# Editing a minibinder against a VOC domain-containing protein

The target is a protein containing a vicinal oxygen chelate (VOC) domain. Its binding site spans several strands and their adjoining loops, mixing nonpolar and charged side chains. The binder is a 63-residue minibinder.

Target sequence: MNNVINWFEIPVADMDRAVAFYEPVMQVSLRRETMDCAELAVFPHQDPAPGGALAKFEGIAPSAQGAIIYLHTDHLAATLERVASAGGACVFGPLTLPNDIGTIALFTDSEGNRVGLHQPA

Starting binder sequence: STYIYYGDRIFYLRFLEMILLKAEKLKGSEPKASRRLKRRAKKFFRRKIKNKEFLNYVLSQLN

In silico complex, binder last:
Amino acid sequence: MNNVINWFEIPVADMDRAVAFYEPVMQVSLRRETMDCAELAVFPHQDPAPGGALAKFEGIAPSAQGAIIYLHTDHLAATLERVASAGGACVFGPLTLPNDIGTIALFTDSEGNRVGLHQPA
Amino acid sequence: STYIYYGDRIFYLRFLEMILLKAEKLKGSEPKASRRLKRRAKKFFRRKIKNKEFLNYVLSQLN
Repeated sequence: MNNVINWFEIPVADMDRAVAFYEPVMQVSLRRETMDCAELAVFPHQDPAPGGALAKFEGIAPSAQGAIIYLHTDHLAATLERVASAGGACVFGPLTLPNDIGTIALFTDSEGNRVGLHQPA
Repeated sequence: STYIYYGDRIFYLRFLEMILLKAEKLKGSEPKASRRLKRRAKKFFRRKIKNKEFLNYVLSQLN
């Protein structure tokens, strides 16, 4: 049975700024591709897990009031420290949930998106 | 069970979608810009896509 998400995108206004934010925050290297008005920076992924990207294109824009994507971390408090160091801000949590669900938080990224973090228990 | 594998194909199909949307928007008011965008996109995909069958599919969408 497949998960509901096959691909995710986080809208960005400035790809250089967004990559400079997300690479240290998530401790990953993003694969960047650009063609004319379209830009993607792809998060590392392994089949069959779903992948996703930072995306810049007309008709999509960062928002603090849109859909919320929760990114995985093994070390949520340390991730939030890197969010702050990279110029973002924690806007909710950390909140440890009962029943071994783990700990969650929300942050504002460099582009103004509201993004979640989930540290599984 | 059935699941969808993510490889370079989905990410290049997303690029194709973005280019086609822009080319269609330009077609009525700036047809030369629309054709120029499609020509540049073909060069990009020829450089990036190694699988010949997938490349031919992508290029066919840009005609």

The binder's first helix crosses a nonpolar surface formed by target M35, A38, L40 and F57, and also reaches target W7, E9 and R31. Its second helix meets target E33, M35 and D36.

All structures and binding effects here are predicted from computer models, not measured. Each step makes one edit to the parent, the best design so far, and the edit is kept only if predicted binding improves.

## Step 1: Y3L

Predicted binding strength for the Y3L variant seems level with the parent. Position 3 lies in a binder loop, where neither tyrosine nor leucine keeps in contact with the target at this stage. Removing the ring and its hydroxyl apparently costs little, and Y3 stays.

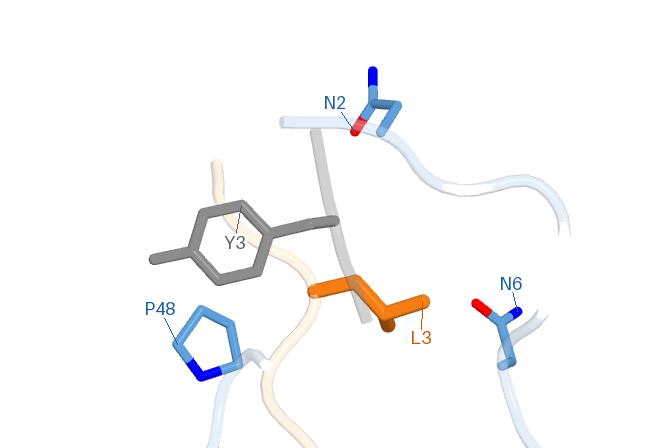
Y3L, with the old side chain in gray, the new one in orange, and target N2, N6 and P48 in blue. Each close-up shows one of several predicted models, with close polar atoms joined by dashes; the discussion ignores those that don't recur across predictions.

## Step 2: M18I

According to the prediction, the M18I variant binds no differently from the parent. In the first helix, methionine rests against target A38, L40 and F57, whereas the shorter, branched isoleucine reaches only F57. That target ring also loses binder L21 and gains binder R14, so the changes may balance. M18 stays.

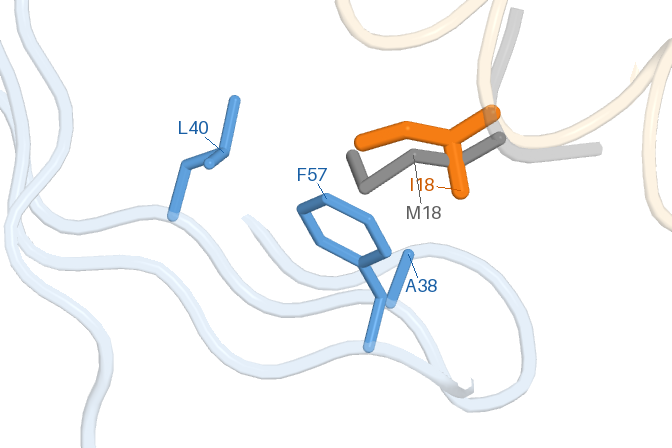
M18I beside target A38, L40 and F57.

## Step 3: F15S

Against the target, the F15S variant is predicted to perform worse than the parent. Phenylalanine extends from the first helix to target E33, T34, M35, A38 and L40. Small, polar serine probably leaves much of this surface uncovered, although its modelled placement is too uncertain to assign contacts. The edit is dropped.

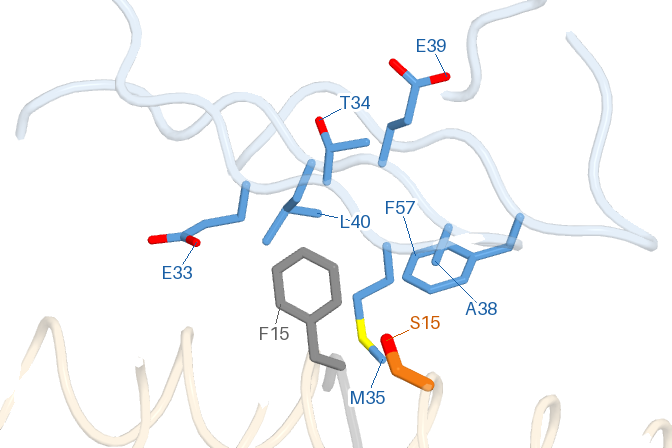
F15S with target residues including E33, M35, A38 and L40.

## Step 4: F44M

Computed binding after F44M is on par with that of the parent. Phenylalanine in the second helix leans on target M35, while methionine only grazes M35 and E33. Binder Y12 also loses its hydrogen bond to target R31, and binder R14 its contact with target L40, at no evident cost. The parent is unchanged.

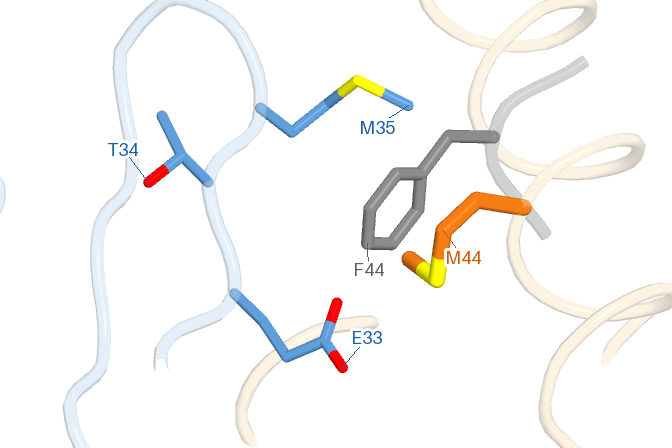
F44M beside target E33, T34 and M35.

## Step 5: F44W

Predicted binding strength for the F44W variant seems higher than for the parent. Tryptophan keeps the contact with target M35, extends to E33 and hydrogen-bonds to the backbone of T34. Binder K22 also gains contact with target D36. The indole offers a broader face than phenylalanine and an NH donor, and both plausibly help. F44W is carried forward.

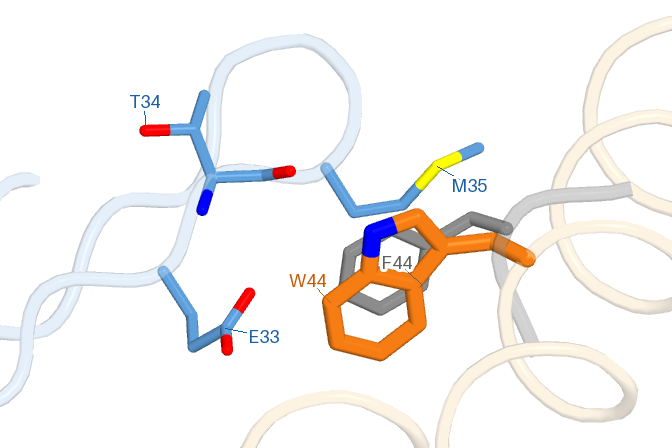
F44W beside target E33, T34 and M35.

## Step 6: L21I

The L21I variant is predicted to bind no differently from the parent. Here the first-helix leucine has no persistent target contact, while isoleucine touches target F57. Losses elsewhere may offset this gain: binder Y5 and Y6 let go of target D47, and binder K22 no longer lies against target D36. L21 stays.

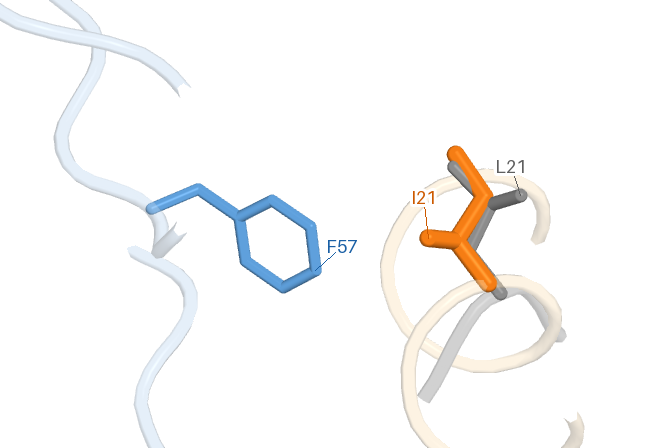
L21I beside target F57.

## Step 7: R40K

In the model, the R40K variant performs on par with the parent. Arginine in the second helix forms a salt bridge with target D36. Lysine keeps the positive charge but loses the bridge, merely brushing target M35. This ion pair may add little, as is common where water competes for the charges. R40 stays.

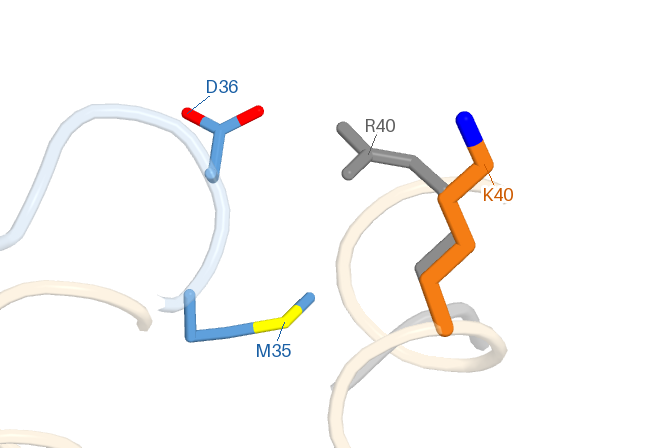
R40K beside target M35 and D36.

## Step 8: W44H

Predicted binding after W44H is worse than that of the parent. Histidine still touches target M35 and hydrogen-bonds to E33, but lacks tryptophan's bond to the T34 backbone. Binder K22 also loses its packing and salt bridge with target D36. A smaller, more polar ring apparently cannot replace the indole, even when it finds a hydrogen bond of its own. W44 stays.

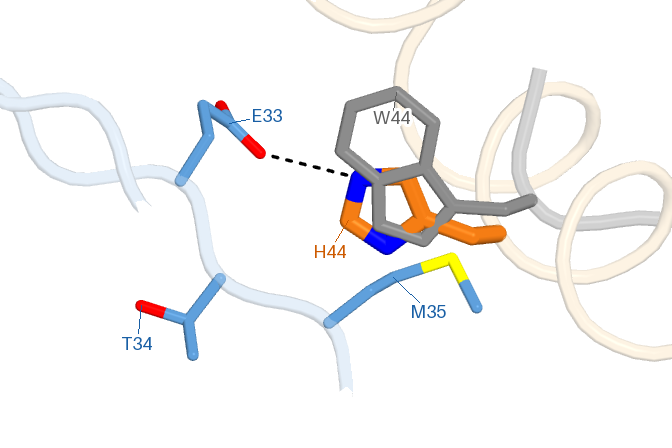
W44H beside target E33, T34 and M35.

## Step 9: F15Y

Modelled binding strength for the F15Y variant seems lower than for the parent. Tyrosine adds just a hydroxyl to the ring that sits among target M35, A38 and L40. That group may lack room or a hydrogen-bonding partner, but tyrosine cannot be placed reliably, so the contacts do not settle the cause. The edit is dropped.

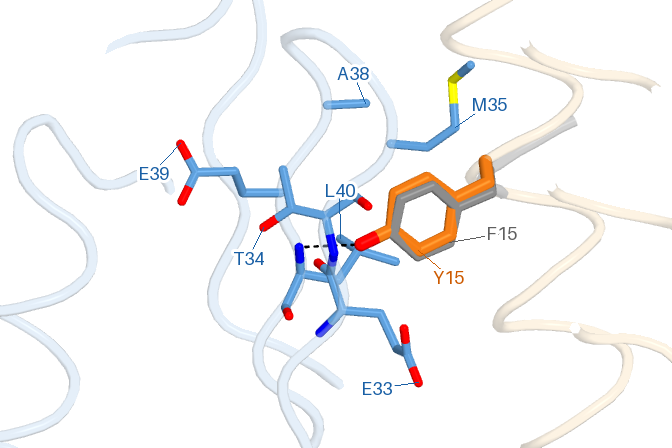
F15Y with target residues including M35, A38 and L40.

## Step 10: F15M

According to the prediction, the F15M variant binds better than the parent. Methionine retains target M35, A38 and L40 while giving up the ring's contacts with E33 and T34, and binder R40 comes to rest against target M35. A flexible nonpolar chain may fit this surface more comfortably than a rigid ring, even though it touches less. F15M is carried forward.

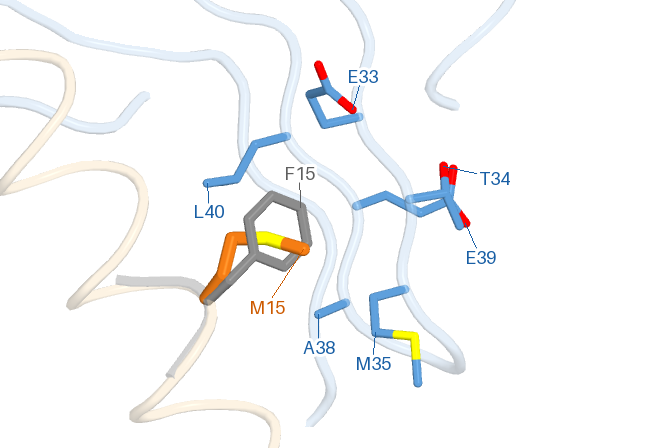
F15M with target residues including E33, T34, M35, A38 and L40.

## Step 11: Y6H

Against the target, the Y6H variant is expected to perform on par with the parent. Near the start of the first helix, tyrosine touches target N6 and uses its backbone to hydrogen-bond with target D47. Histidine keeps only the backbone bond, which suggests that the N6 contact is dispensable. Y6 stays.

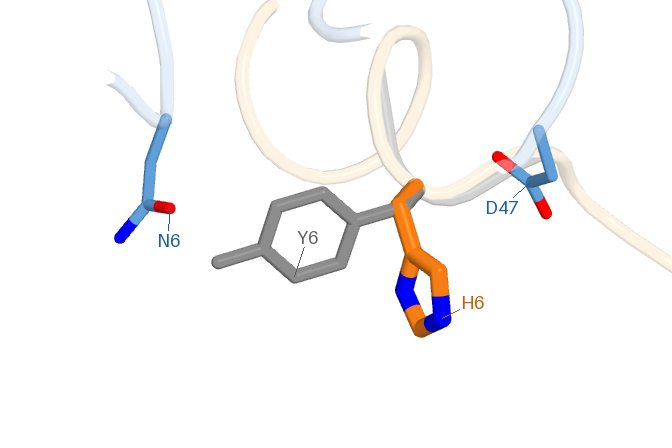
Y6H beside target N6 and D47.

## Step 12: F11A

Predicted binding after F11A is far better than that of the parent. Phenylalanine in the first helix contacts target W7, E33, L40 and V42, while alanine touches only W7. Its neighbours change too: binder Y12 now lies against target E33 and hydrogen-bonds to it, and binder M15 also reaches E33, though binder I10 loses target N6.

The bulky ring may have been keeping the helix from settling against the target, so a residue with many contacts can still be a hindrance. Alanine also suits a helical backbone. F11A is carried forward.

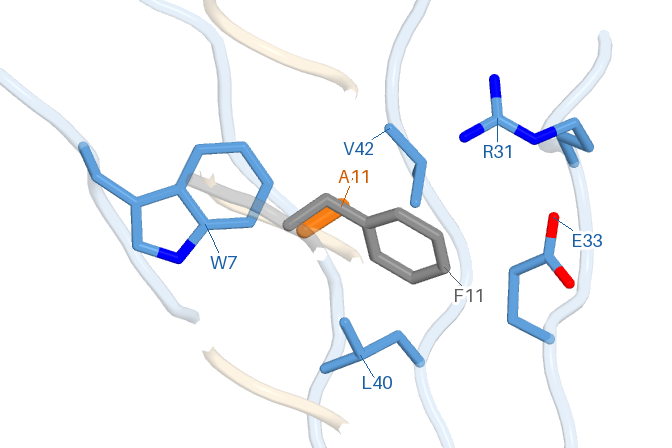
F11A beside target W7, R31, E33, L40 and V42.

## Step 13: G7A

Computed binding strength for the G7A variant seems level with the parent. Glycine in the first helix skims target W7, H45 and D47, and alanine's added methyl makes firmer contact with H45. However, binder D8 loses its backbone hydrogen bond to that histidine, and binder Y5 trades target Q46 for H45. The exchange looks even, and G7 stays.

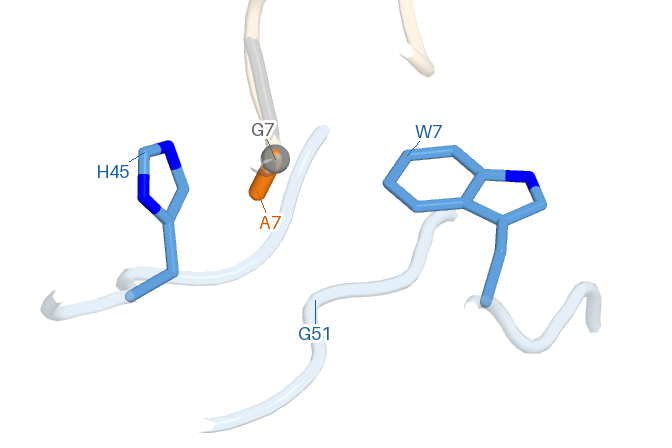
G7A beside target W7, H45 and G51.

## Step 14: Y6R

The prediction has the Y6R variant binding no differently from the parent. Arginine preserves the bond from the binder backbone to target D47 and adds a hydrogen bond to the backbone of target P48. The cost of immobilizing a long, well-hydrated side chain may cancel that gain. Y6 stays.

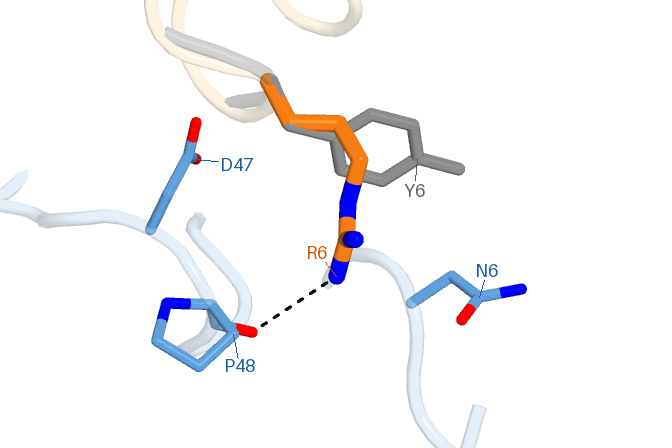
Y6R beside target N6, D47 and P48.

## Step 15: A11E

The A11E variant is predicted to perform worse against the target than the parent. Glutamate keeps alanine's contact with target W7, reaches V42 and forms a salt bridge with R31, while binder K22 pairs with target E58. Yet binder Y3 loses its hydrogen bond to target D47, and binder Y5 leaves target Q46 and D47. Added bulk and the cost of partly burying a charge probably outweigh the new ion pairs. A11 stays.

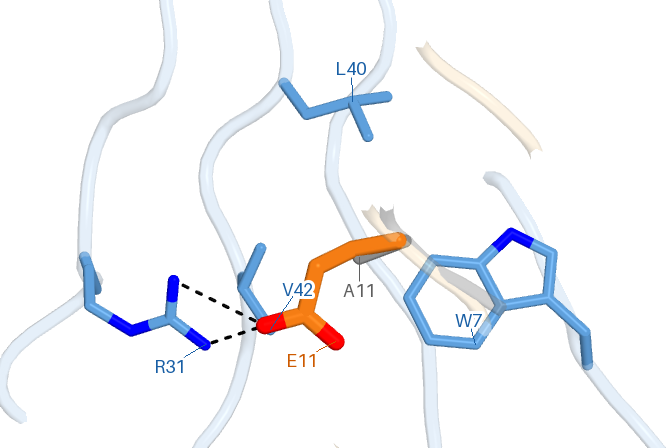
A11E beside target W7, R31, L40 and V42.

## Step 16: M15W

Modelled binding after M15W is worse than that of the parent. Tryptophan hydrogen-bonds to the backbone of target E33 and A38, but loses the contacts that methionine now makes with target T34 and M35. Binder Y12 switches from target E33 to R31, and binder W44 loses its bond to the target T34 backbone. The large ring seems to win its own bonds at its neighbours' expense. M15 stays.

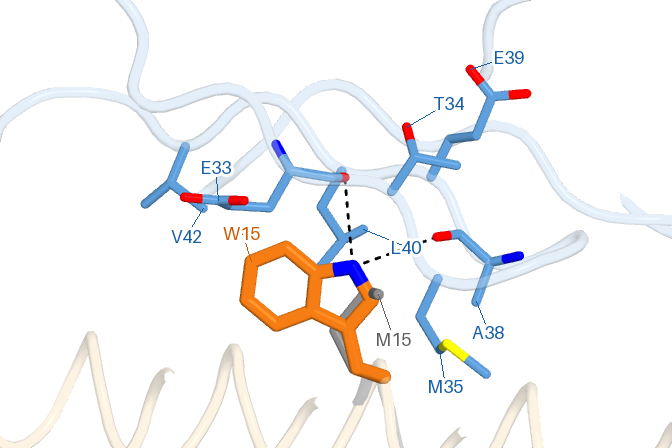
M15W with target residues including E33, T34, M35, A38 and L40.

## Step 17: Y6H

Predicted binding strength for the Y6H variant, now in a design carrying A11, seems level with the parent. Tyrosine and histidine both make the same backbone hydrogen bond to target D47. An interaction through the main chain would explain why the side chain matters so little here. Y6 stays.

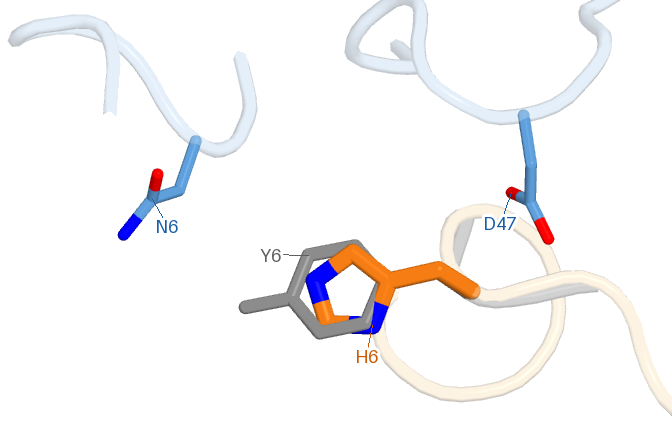
Y6H beside target N6 and D47.

## Step 18: L21D

According to the prediction, the L21D variant binds no differently from the parent. Leucine touches target F57 in this parent, and so does aspartate, although binder K25 loses its salt bridge with target E58. Tolerance of such different chemistry suggests that position 21 sits at the water-exposed rim of the interface. L21 stays.

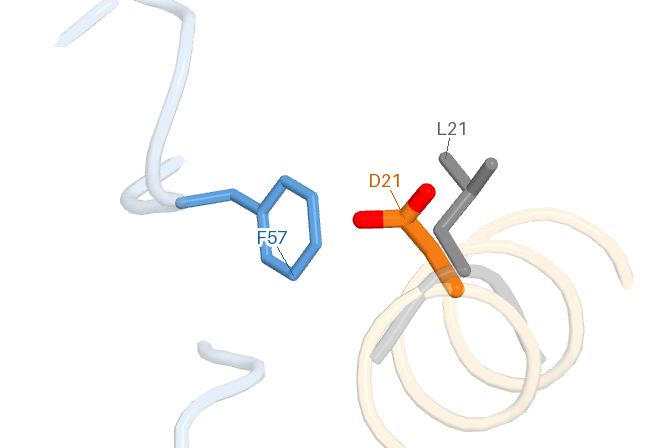
L21D beside target F57.

## Step 19: Y5S

Against the target, the Y5S variant is predicted to perform better than the parent. In the loop before the first helix, tyrosine lies against target Q46 and D47. Serine replaces those contacts with a hydrogen bond to target H45. A compact side chain with a well-placed hydroxyl may suit this polar target loop better than an aromatic ring. Y5S is kept.

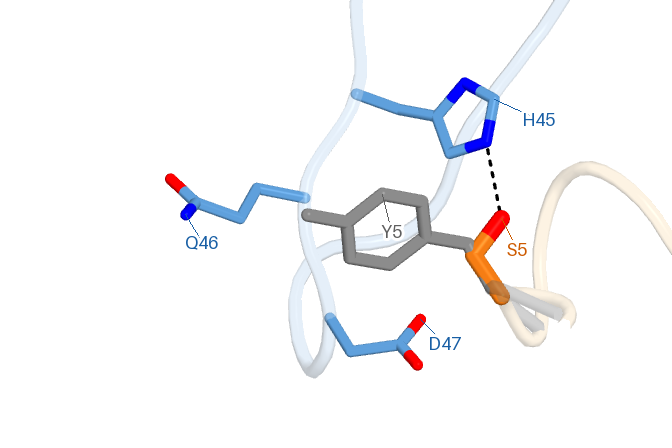
Y5S beside target H45, Q46 and D47.

## The design with Y5S, F11A, F15M and F44W

The best design overall combines Y5S, F11A, F15M and F44W, and its predicted binding is far better than that of the starting binder. Its interface is modelled with confidence, though whether it really binds is unknown.

Final binder sequence: STYISYGDRIAYLRMLEMILLKAEKLKGSEPKASRRLKRRAKKWFRRKIKNKEFLNYVLSQLN

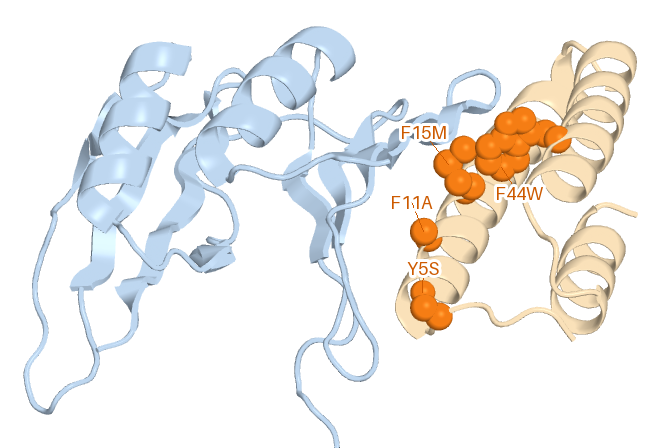
The final complex, with the target in pale blue, the binder in pale orange, and side chains that differ from the start as orange spheres.

## What this target wants from a binder

The predictions favor a first helix with modestly sized side chains at binder positions 11 and 15. Position 11, beside target W7, does best with alanine, ahead of phenylalanine or glutamate. Position 15 prefers flexible, nonpolar methionine over target M35, A38 and L40. Phenylalanine does less well there, and serine, tyrosine and tryptophan are best avoided.

In the second helix, the predictions favor a large ring at position 44, where tryptophan covers target E33 and M35 and bonds to the T34 backbone. At binder loop position 5, they favor small, polar serine within reach of target H45.

Around these positions, binder I10, M18 and I19 supply nonpolar contacts, and Y12 hydrogen-bonds to target E33. Binder D8 pairs with target R31, while binder R14, K22, K25, R40 and K48 meet the target's acidic residues. Positions 3, 6, 7, 18, 21 and 40 tolerate the replacements tried, without predicted gain. Across the site, the predictions argue against adding a hydrogen bond or salt bridge when the side chain that supplies it disrupts its neighbours' contacts.